The binder, a nanobody, covers a patch of strands and adjoining loops on a DUF4352 domain-containing protein from a Geodermatophilaceae bacterium. This surface mixes aromatic and small nonpolar side chains with glutamates and exposed backbone. All structures and binding outcomes described here are computed, not measured.

Target sequence: MPEPSERGRLGDWLEHAGVFVAVRVLWVRDPADDLFAAEGIGVPAGHRSLVVASELTNVAEEDFLAPADRGLVLVDSDGDRHGRATATLTAHPRFRHGPVGSGESVSGHTYFVVPRTATLRQVEWTVAGSDDEPVLTWLL

Starting nanobody sequence: QVQLVESGGGLVQPRGSLRLSCAASGFTDPPFVMSWYRQAPGKEREMVSTIFLRSGITNYSDSVKGRFTISRDNAKNTVYLHMNSLKPEDTAVYYCNAKSPNLNPWGQGTQVTVSS

In silico complex, binder last:
Amino acid sequence: MPEPSERGRLGDWLEHAGVFVAVRVLWVRDPADDLFAAEGIGVPAGHRSLVVASELTNVAEEDFLAPADRGLVLVDSDGDRHGRATATLTAHPRFRHGPVGSGESVSGHTYFVVPRTATLRQVEWTVAGSDDEPVLTWLL
Amino acid sequence: QVQLVESGGGLVQPRGSLRLSCAASGFTDPPFVMSWYRQAPGKEREMVSTIFLRSGITNYSDSVKGRFTISRDNAKNTVYLHMNSLKPEDTAVYYCNAKSPNLNPWGQGTQVTVSS
């Protein structure tokens, strides 16, 4: 069974013991098409946009070097996995560039574009390239 | 009122031992991580040890691995740092930090001095 520290609901801090970070997904805006439209950003036909707000706290000694939201993925009811989209929303800025130092916390927004018909089940946070590491999961 | 209170610091000879305590009180939402940091004069504050309070998993800086042990007593809302094989370079003010959903408080620090 997954550890209770690795699964939760929006707002929960979840613990990734493989890389010693804690991650929290605060909220998901679904759809976010009005926010994209306000910035003049088109959403492809048959799709909708989302914004996910999240935080990462690094509790390791070493810097966390990857982008803090690189591991964020949306999973739909068909099991399809949706990665981050590139956009710029002034009122909902992305994570800053650069490493996250020991004891430092960062927050930011992550954007997604998914098929309009997709029903999202969960947000996941993963470490790229490692099948042996925990997957943090927030049920929607 | 949220409070972290460190204790257990003092003067100790090299290769000696000390146990630091950090008692947490006043949290509405419990912390999910507690940590020990230290700061020597003229240096930046550095991580010593961290414990995830839900899982109990621990992490240590390379400089203290094998010599220091972090532990928790959830019934007392207290974390400990057991310091063994102390060296002069361990001389610092040791700070407790807790992270909770809305607050990230620090204790006031406890001095550890390791002298020849």

Numbering is sequential along each chain and follows no antibody scheme. In the starting model, the binder's CDR1 meets target Trp13, Ala22 and Val59, while CDR2 lies across target Glu15, Ala17 and Phe20. CDR3 and several framework residues reach the target loops around Glu61 and Gly103. Each candidate is built from the current lead and compared with it.

The first candidate, R54K+L103H, is a better predicted binder than the starting design. In CDR2, Lys54 keeps the arginine's contacts with target Ser5 and Glu15 and its hydrogen bond to the Trp13 backbone, but gives up the bond to the Pro4 backbone. The positive charge is retained beside an acidic residue. At CDR3 position 103, neither leucine nor histidine contacts the target steadily. The contacts do not explain the gain, and neither substitution can be credited alone. Both are carried into the current lead.

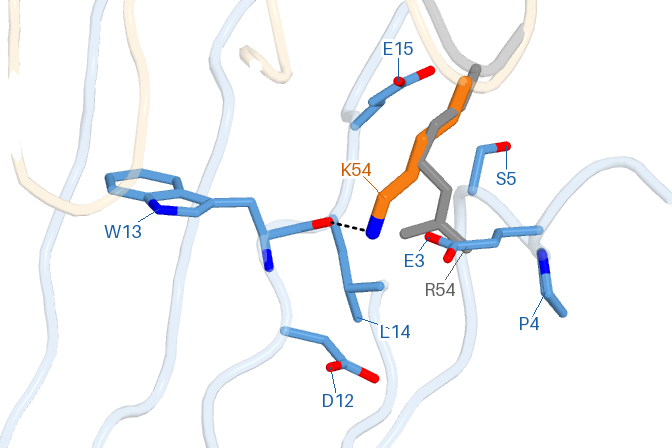
R54K is shown near target Pro4, Ser5, Trp13 and Glu15, with the old side chain gray, the new one orange and target residues blue. Each close-up shows one of several predicted models, with close polar atoms joined by dashes; a bond that most other predictions lack is treated as absent in the text.

With P101V, predicted binding is much weaker. Pro101 in CDR3 only grazes target Trp13 and Arg24, yet the valine variant cannot be placed reliably on the target. Proline restricts the backbone, so its value may lie in shaping the loop more than in direct contact.

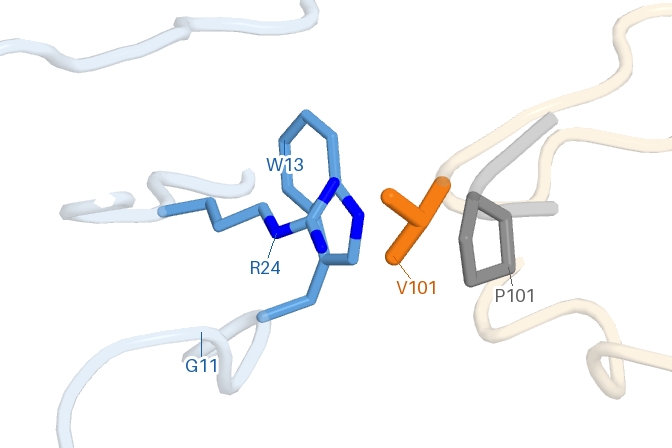
P101V is shown near target Trp13 and Arg24, with the variant laid onto the earlier design's pose.

V33L underperforms badly in silico. Val33 in CDR1 rests against target Val59, a close pairing of small nonpolar groups, and leucine yields no dependable binding arrangement. The longer side chain may be hard to fit while the rest of the interface stays in place.

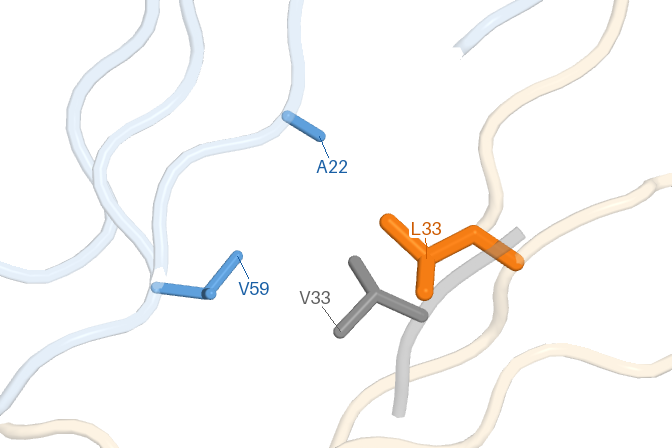
V33L is shown beside target Ala22 and Val59.

S55N is predicted to destabilize the complex severely. Ser55 in CDR2 hydrogen-bonds to target Glu15 through both its backbone and its hydroxyl. Asparagine can also donate hydrogen bonds, but its amide reaches farther and may not suit this short-range geometry. The variant's placement is too uncertain to check that inference.

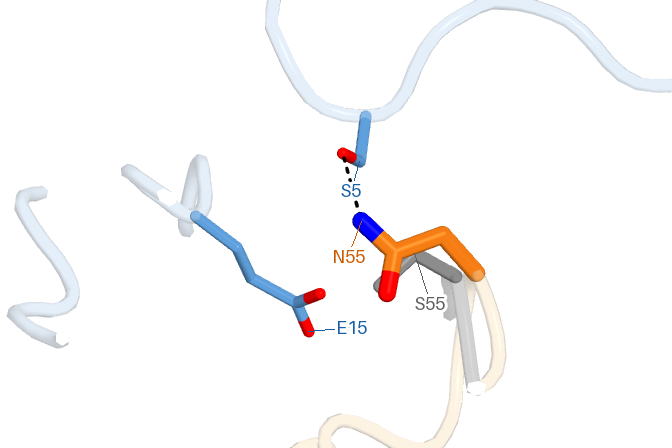
S55N is shown with target Ser5 and Glu15.

The T50I candidate is a far poorer predicted binder. Thr50 in CDR2 both touches target Val59 and hydrogen-bonds to its backbone. Isoleucine keeps the branched shape but removes the hydroxyl and adds bulk, and no well-defined complex emerges. The site probably favors a small side chain that can satisfy the backbone.

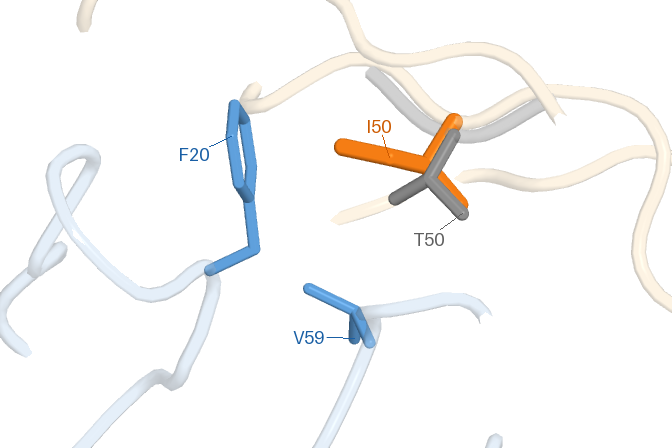
T50I is shown next to target Phe20 and Val59.

Predicted binding is also much weaker for N59M. The binder's Asn59, in CDR2, lies against the ring of target Phe20. Methionine is often a good partner for an aromatic ring, but here the model finds no convincing orientation for the binder. Extra length or the loss of the amide could be responsible; the contacts do not say which.

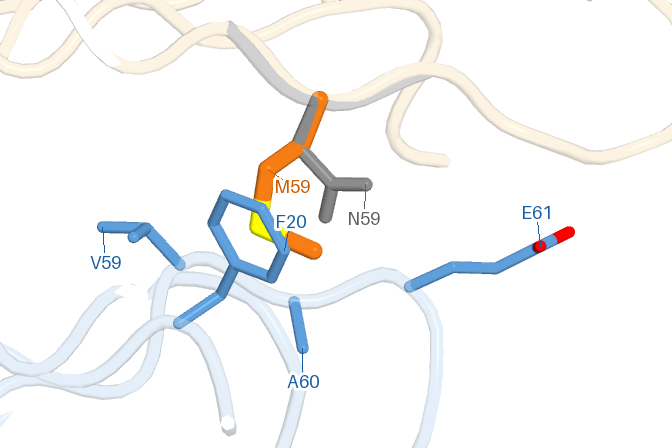
N59M is shown near target Phe20, Val59 and Glu61, with the variant laid onto the earlier design's pose.

I57V outperforms the current lead in silico. The binder's Val57, in CDR2, meets target Ala17 and Phe20 just as isoleucine does. One carbon shorter, it may sit more comfortably on this nonpolar spot, although the unchanged contacts offer no direct explanation. This candidate becomes the current lead, carrying R54K+L103H+I57V.

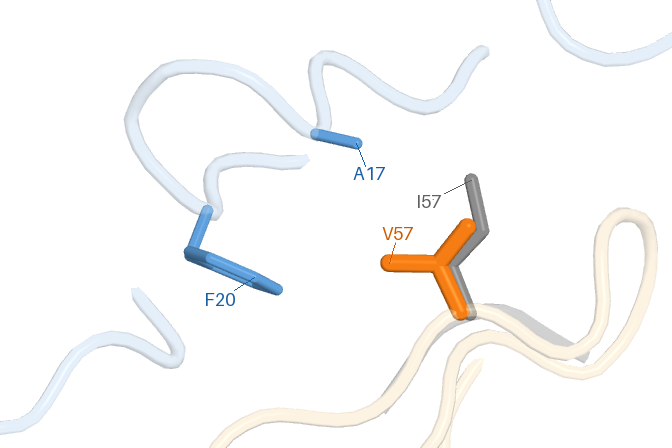
I57V is shown against target Ala17 and Phe20.

For K99R, the prediction is a strongly destabilized complex. Lys99 in CDR3 lies along target Thr57 and Gly103 and hydrogen-bonds to the Gly103 backbone. Arginine instead touches target Val59 and bonds to Ser102 and the Ala60 backbone. Meanwhile, the binder's Lys54 and Ser55 lose their backbone hydrogen bonds to target Glu15. The charge is conserved, so the broader guanidinium group probably finds its new partners at the expense of the fit in CDR2.

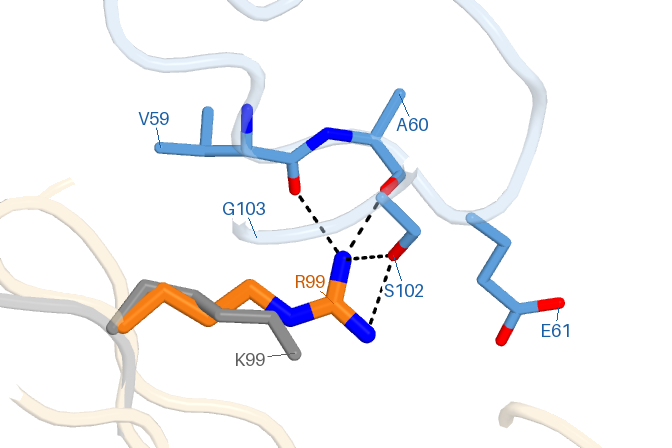
K99R is shown with target Val59, Ala60, Ser102 and Gly103, with the old binder laid onto the new pose.

F32Y makes a much poorer predicted binder. Phe32 in CDR1 sits against target Trp13 and Ala22, a nonpolar setting well suited to a plain aromatic ring. With tyrosine, the complex has no trustworthy geometry. The added hydroxyl may lack either room or a polar partner there.

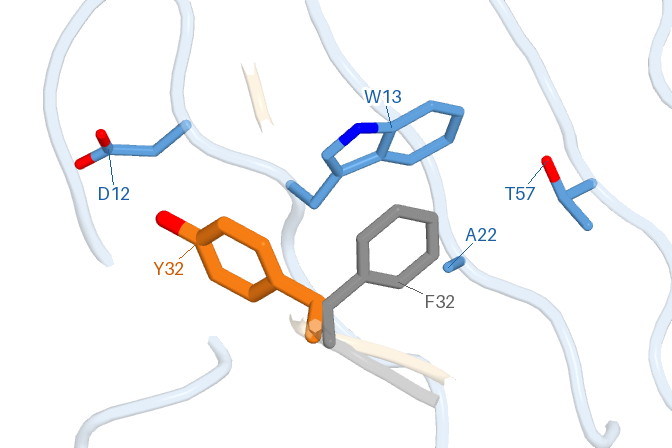
F32Y is shown among target Trp13, Ala22 and Thr57.

The combination V33L+K54L underperforms the current lead in silico. Leu33 reaches target Phe20 as well as Val59. Leu54 still touches target Ser5 and Glu15, but the charge and the hydrogen bonds to Trp13 and Glu15 are gone. The binder also shifts: its Phe32 gains target Thr57 and Val59, its framework Tyr37 trades hydrogen bonds with target Ser102 and Gly103 for a bond to Glu61, and its Met47 leaves target Ala60. Leucine can therefore be accommodated at position 33 in this altered arrangement, though the pair brings no net benefit.

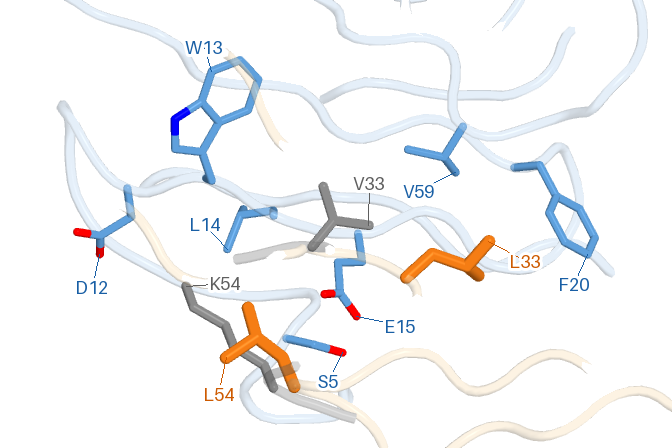
V33L+K54L is shown with target Ser5, Trp13, Glu15, Phe20 and Val59.

K54L+P101R likewise gives weaker predicted binding. Arg101 lies against target Trp13 and forms a salt bridge with target Glu55, but it also comes close to the like charge of target Arg24. Leu54 keeps the backbone hydrogen bond to target Glu15 and loses the bond to Trp13. The binder shifts much as in the preceding candidate. A defined complex can evidently form without Pro101, but the new salt bridge is not enough to make the pair favorable.

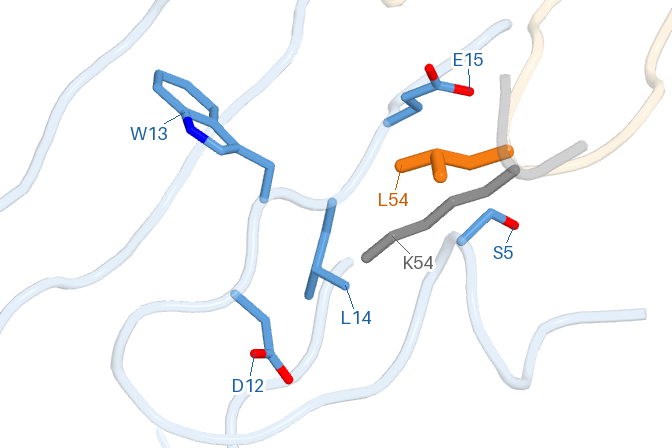
K54L is shown beside target Ser5, Trp13 and Glu15.

V33G+K54L is predicted to destabilize the complex greatly. Gly33 has no side chain and is left with only a glancing contact to target Val59. Leu54 retains target Ser5 and Glu15 but again lacks the hydrogen bond to Trp13. The binder shifts, bringing its Thr50 against target Phe20. This candidate fares worse than the other Leu54 combinations, which suggests that leaving Val59 poorly covered, or loosening CDR1, carries its own cost.

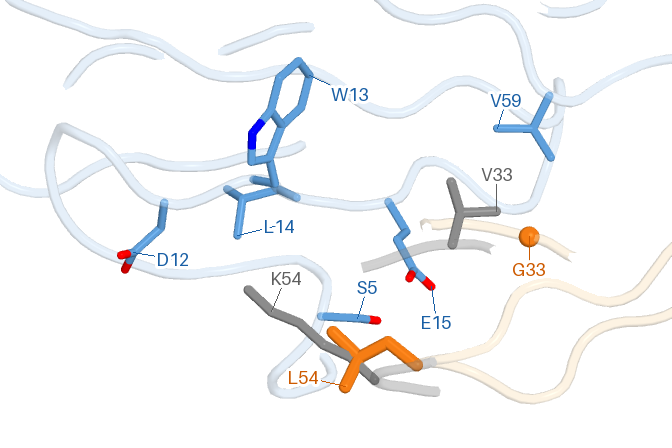
V33G+K54L is shown with target Trp13, Glu15 and Val59.

On its own, K54L is a poorer predicted binder. Leucine keeps only a contact with target Glu15, losing Ser5 and the hydrogen bonds to Trp13 and Glu15. The binder again moves, with its Tyr37 releasing target Ser102 and Gly103. This substitution alone could account for the declines seen when it is paired with V33L or P101R. A long, positively charged donor appears to suit this acidic edge better than a hydrocarbon.

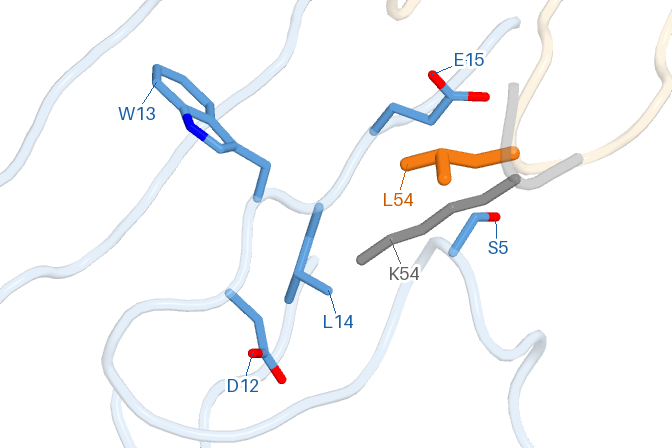
K54L is shown near target Ser5, Asp12, Trp13 and Glu15.

Retested on the lead that now contains Val57, P101V again underperforms by a wide margin in silico. This time the complex can be modelled, and valine brushes target Trp13 and Arg24 as lightly as proline does. The difference appears nearby, where the binder's Lys99 loses its hydrogen bond to the target Gly103 backbone. That is consistent with proline helping to position CDR3.

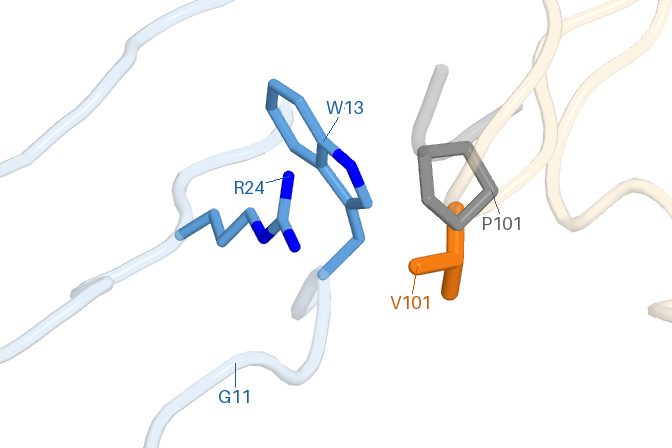
P101V is shown alongside target Gly11, Trp13 and Arg24.

V33L, also repeated on this lead, once more gives much weaker predicted binding. The contact between binder Val33 and target Val59 gives way to an unresolved arrangement. Leucine at this position yields a defined complex only alongside K54L, suggesting that its extra length requires the binder to reposition.

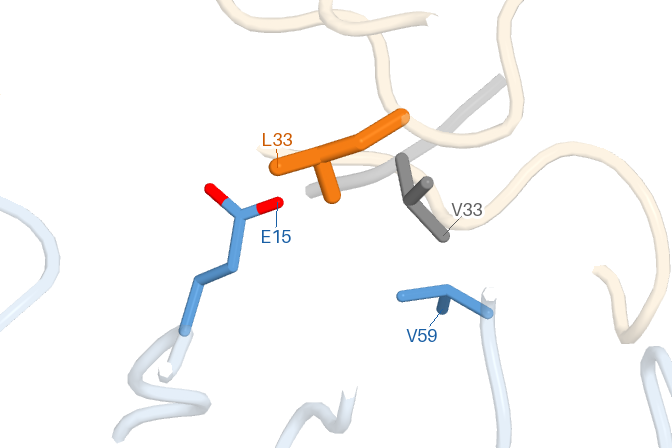
V33L is shown with target Glu15 and Val59.

F52W is predicted to stabilize the complex. Phe52 in CDR2 spans target Glu15, His16, Ala17, Phe20, Val21 and Val59, and tryptophan keeps all of these except Val21. Its larger ring plausibly covers this broad patch more fully. The binder shifts, so that its Phe32 gains target Thr57 and Val59, its Tyr37 bonds to target Glu61 in place of Ser102 and Gly103, and its Met47 leaves target Ala60. Similar movement occurs in the Leu54 candidates, so the shift itself does not appear to decide the outcome. The substitution is kept.

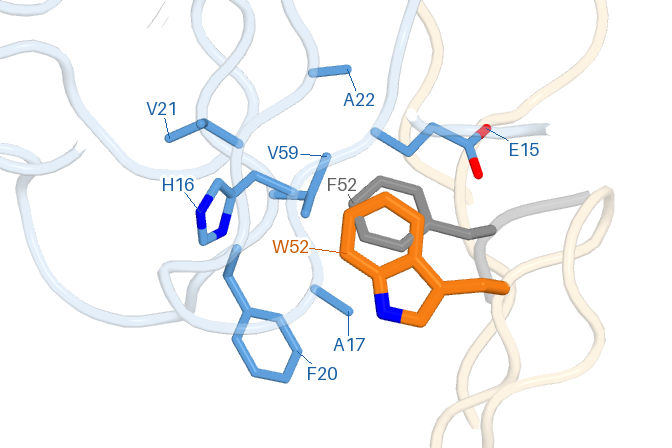
F52W is shown over target Glu15, His16, Ala17, Phe20 and Val59.

The best design overall carries F52W+R54K+I57V+L103H. It is a far better predicted binder than the starting nanobody, although its modelled interface is only moderately confident.

Final sequence: QVQLVESGGGLVQPRGSLRLSCAASGFTDPPFVMSWYRQAPGKEREMVSTIWLKSGVTNYSDSVKGRFTISRDNAKNTVYLHMNSLKPEDTAVYYCNAKSPNHNPWGQGTQVTVSS

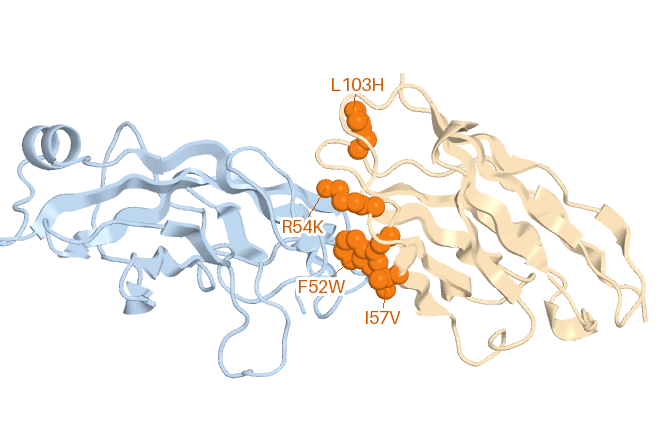
The whole final complex is shown with the target pale blue, the binder pale orange and the side chains that differ from the start as orange spheres.

On this target, the predictions favor close nonpolar cover of Val59 and the surface running from Trp13 to Ala22. In the binder, that means a large aromatic at position 52, preferably tryptophan, phenylalanine at 32 against target Trp13 and Ala22, and compact valines at 33 and 57 facing target Val59 and Ala17, respectively. Lysine at 99 and proline at 101 are favored in CDR3, while framework Tyr37 supplies a hydrogen bond to target Glu61. Lys54, Ser55, Thr50 and Asn59 of the binder are also preferred to the nonpolar or larger replacements tried on the lead, although they are not among the final model's main contacts, so their roles there are less certain.

The predictions argue against glycine or leucine at binder position 33, leucine at 54 and valine at 101. They also disfavor the seemingly mild enlargements F32Y, T50I, S55N, N59M and K99R. Added bulk is favored only at position 52, where the target offers a broad surface for a ring to lie on.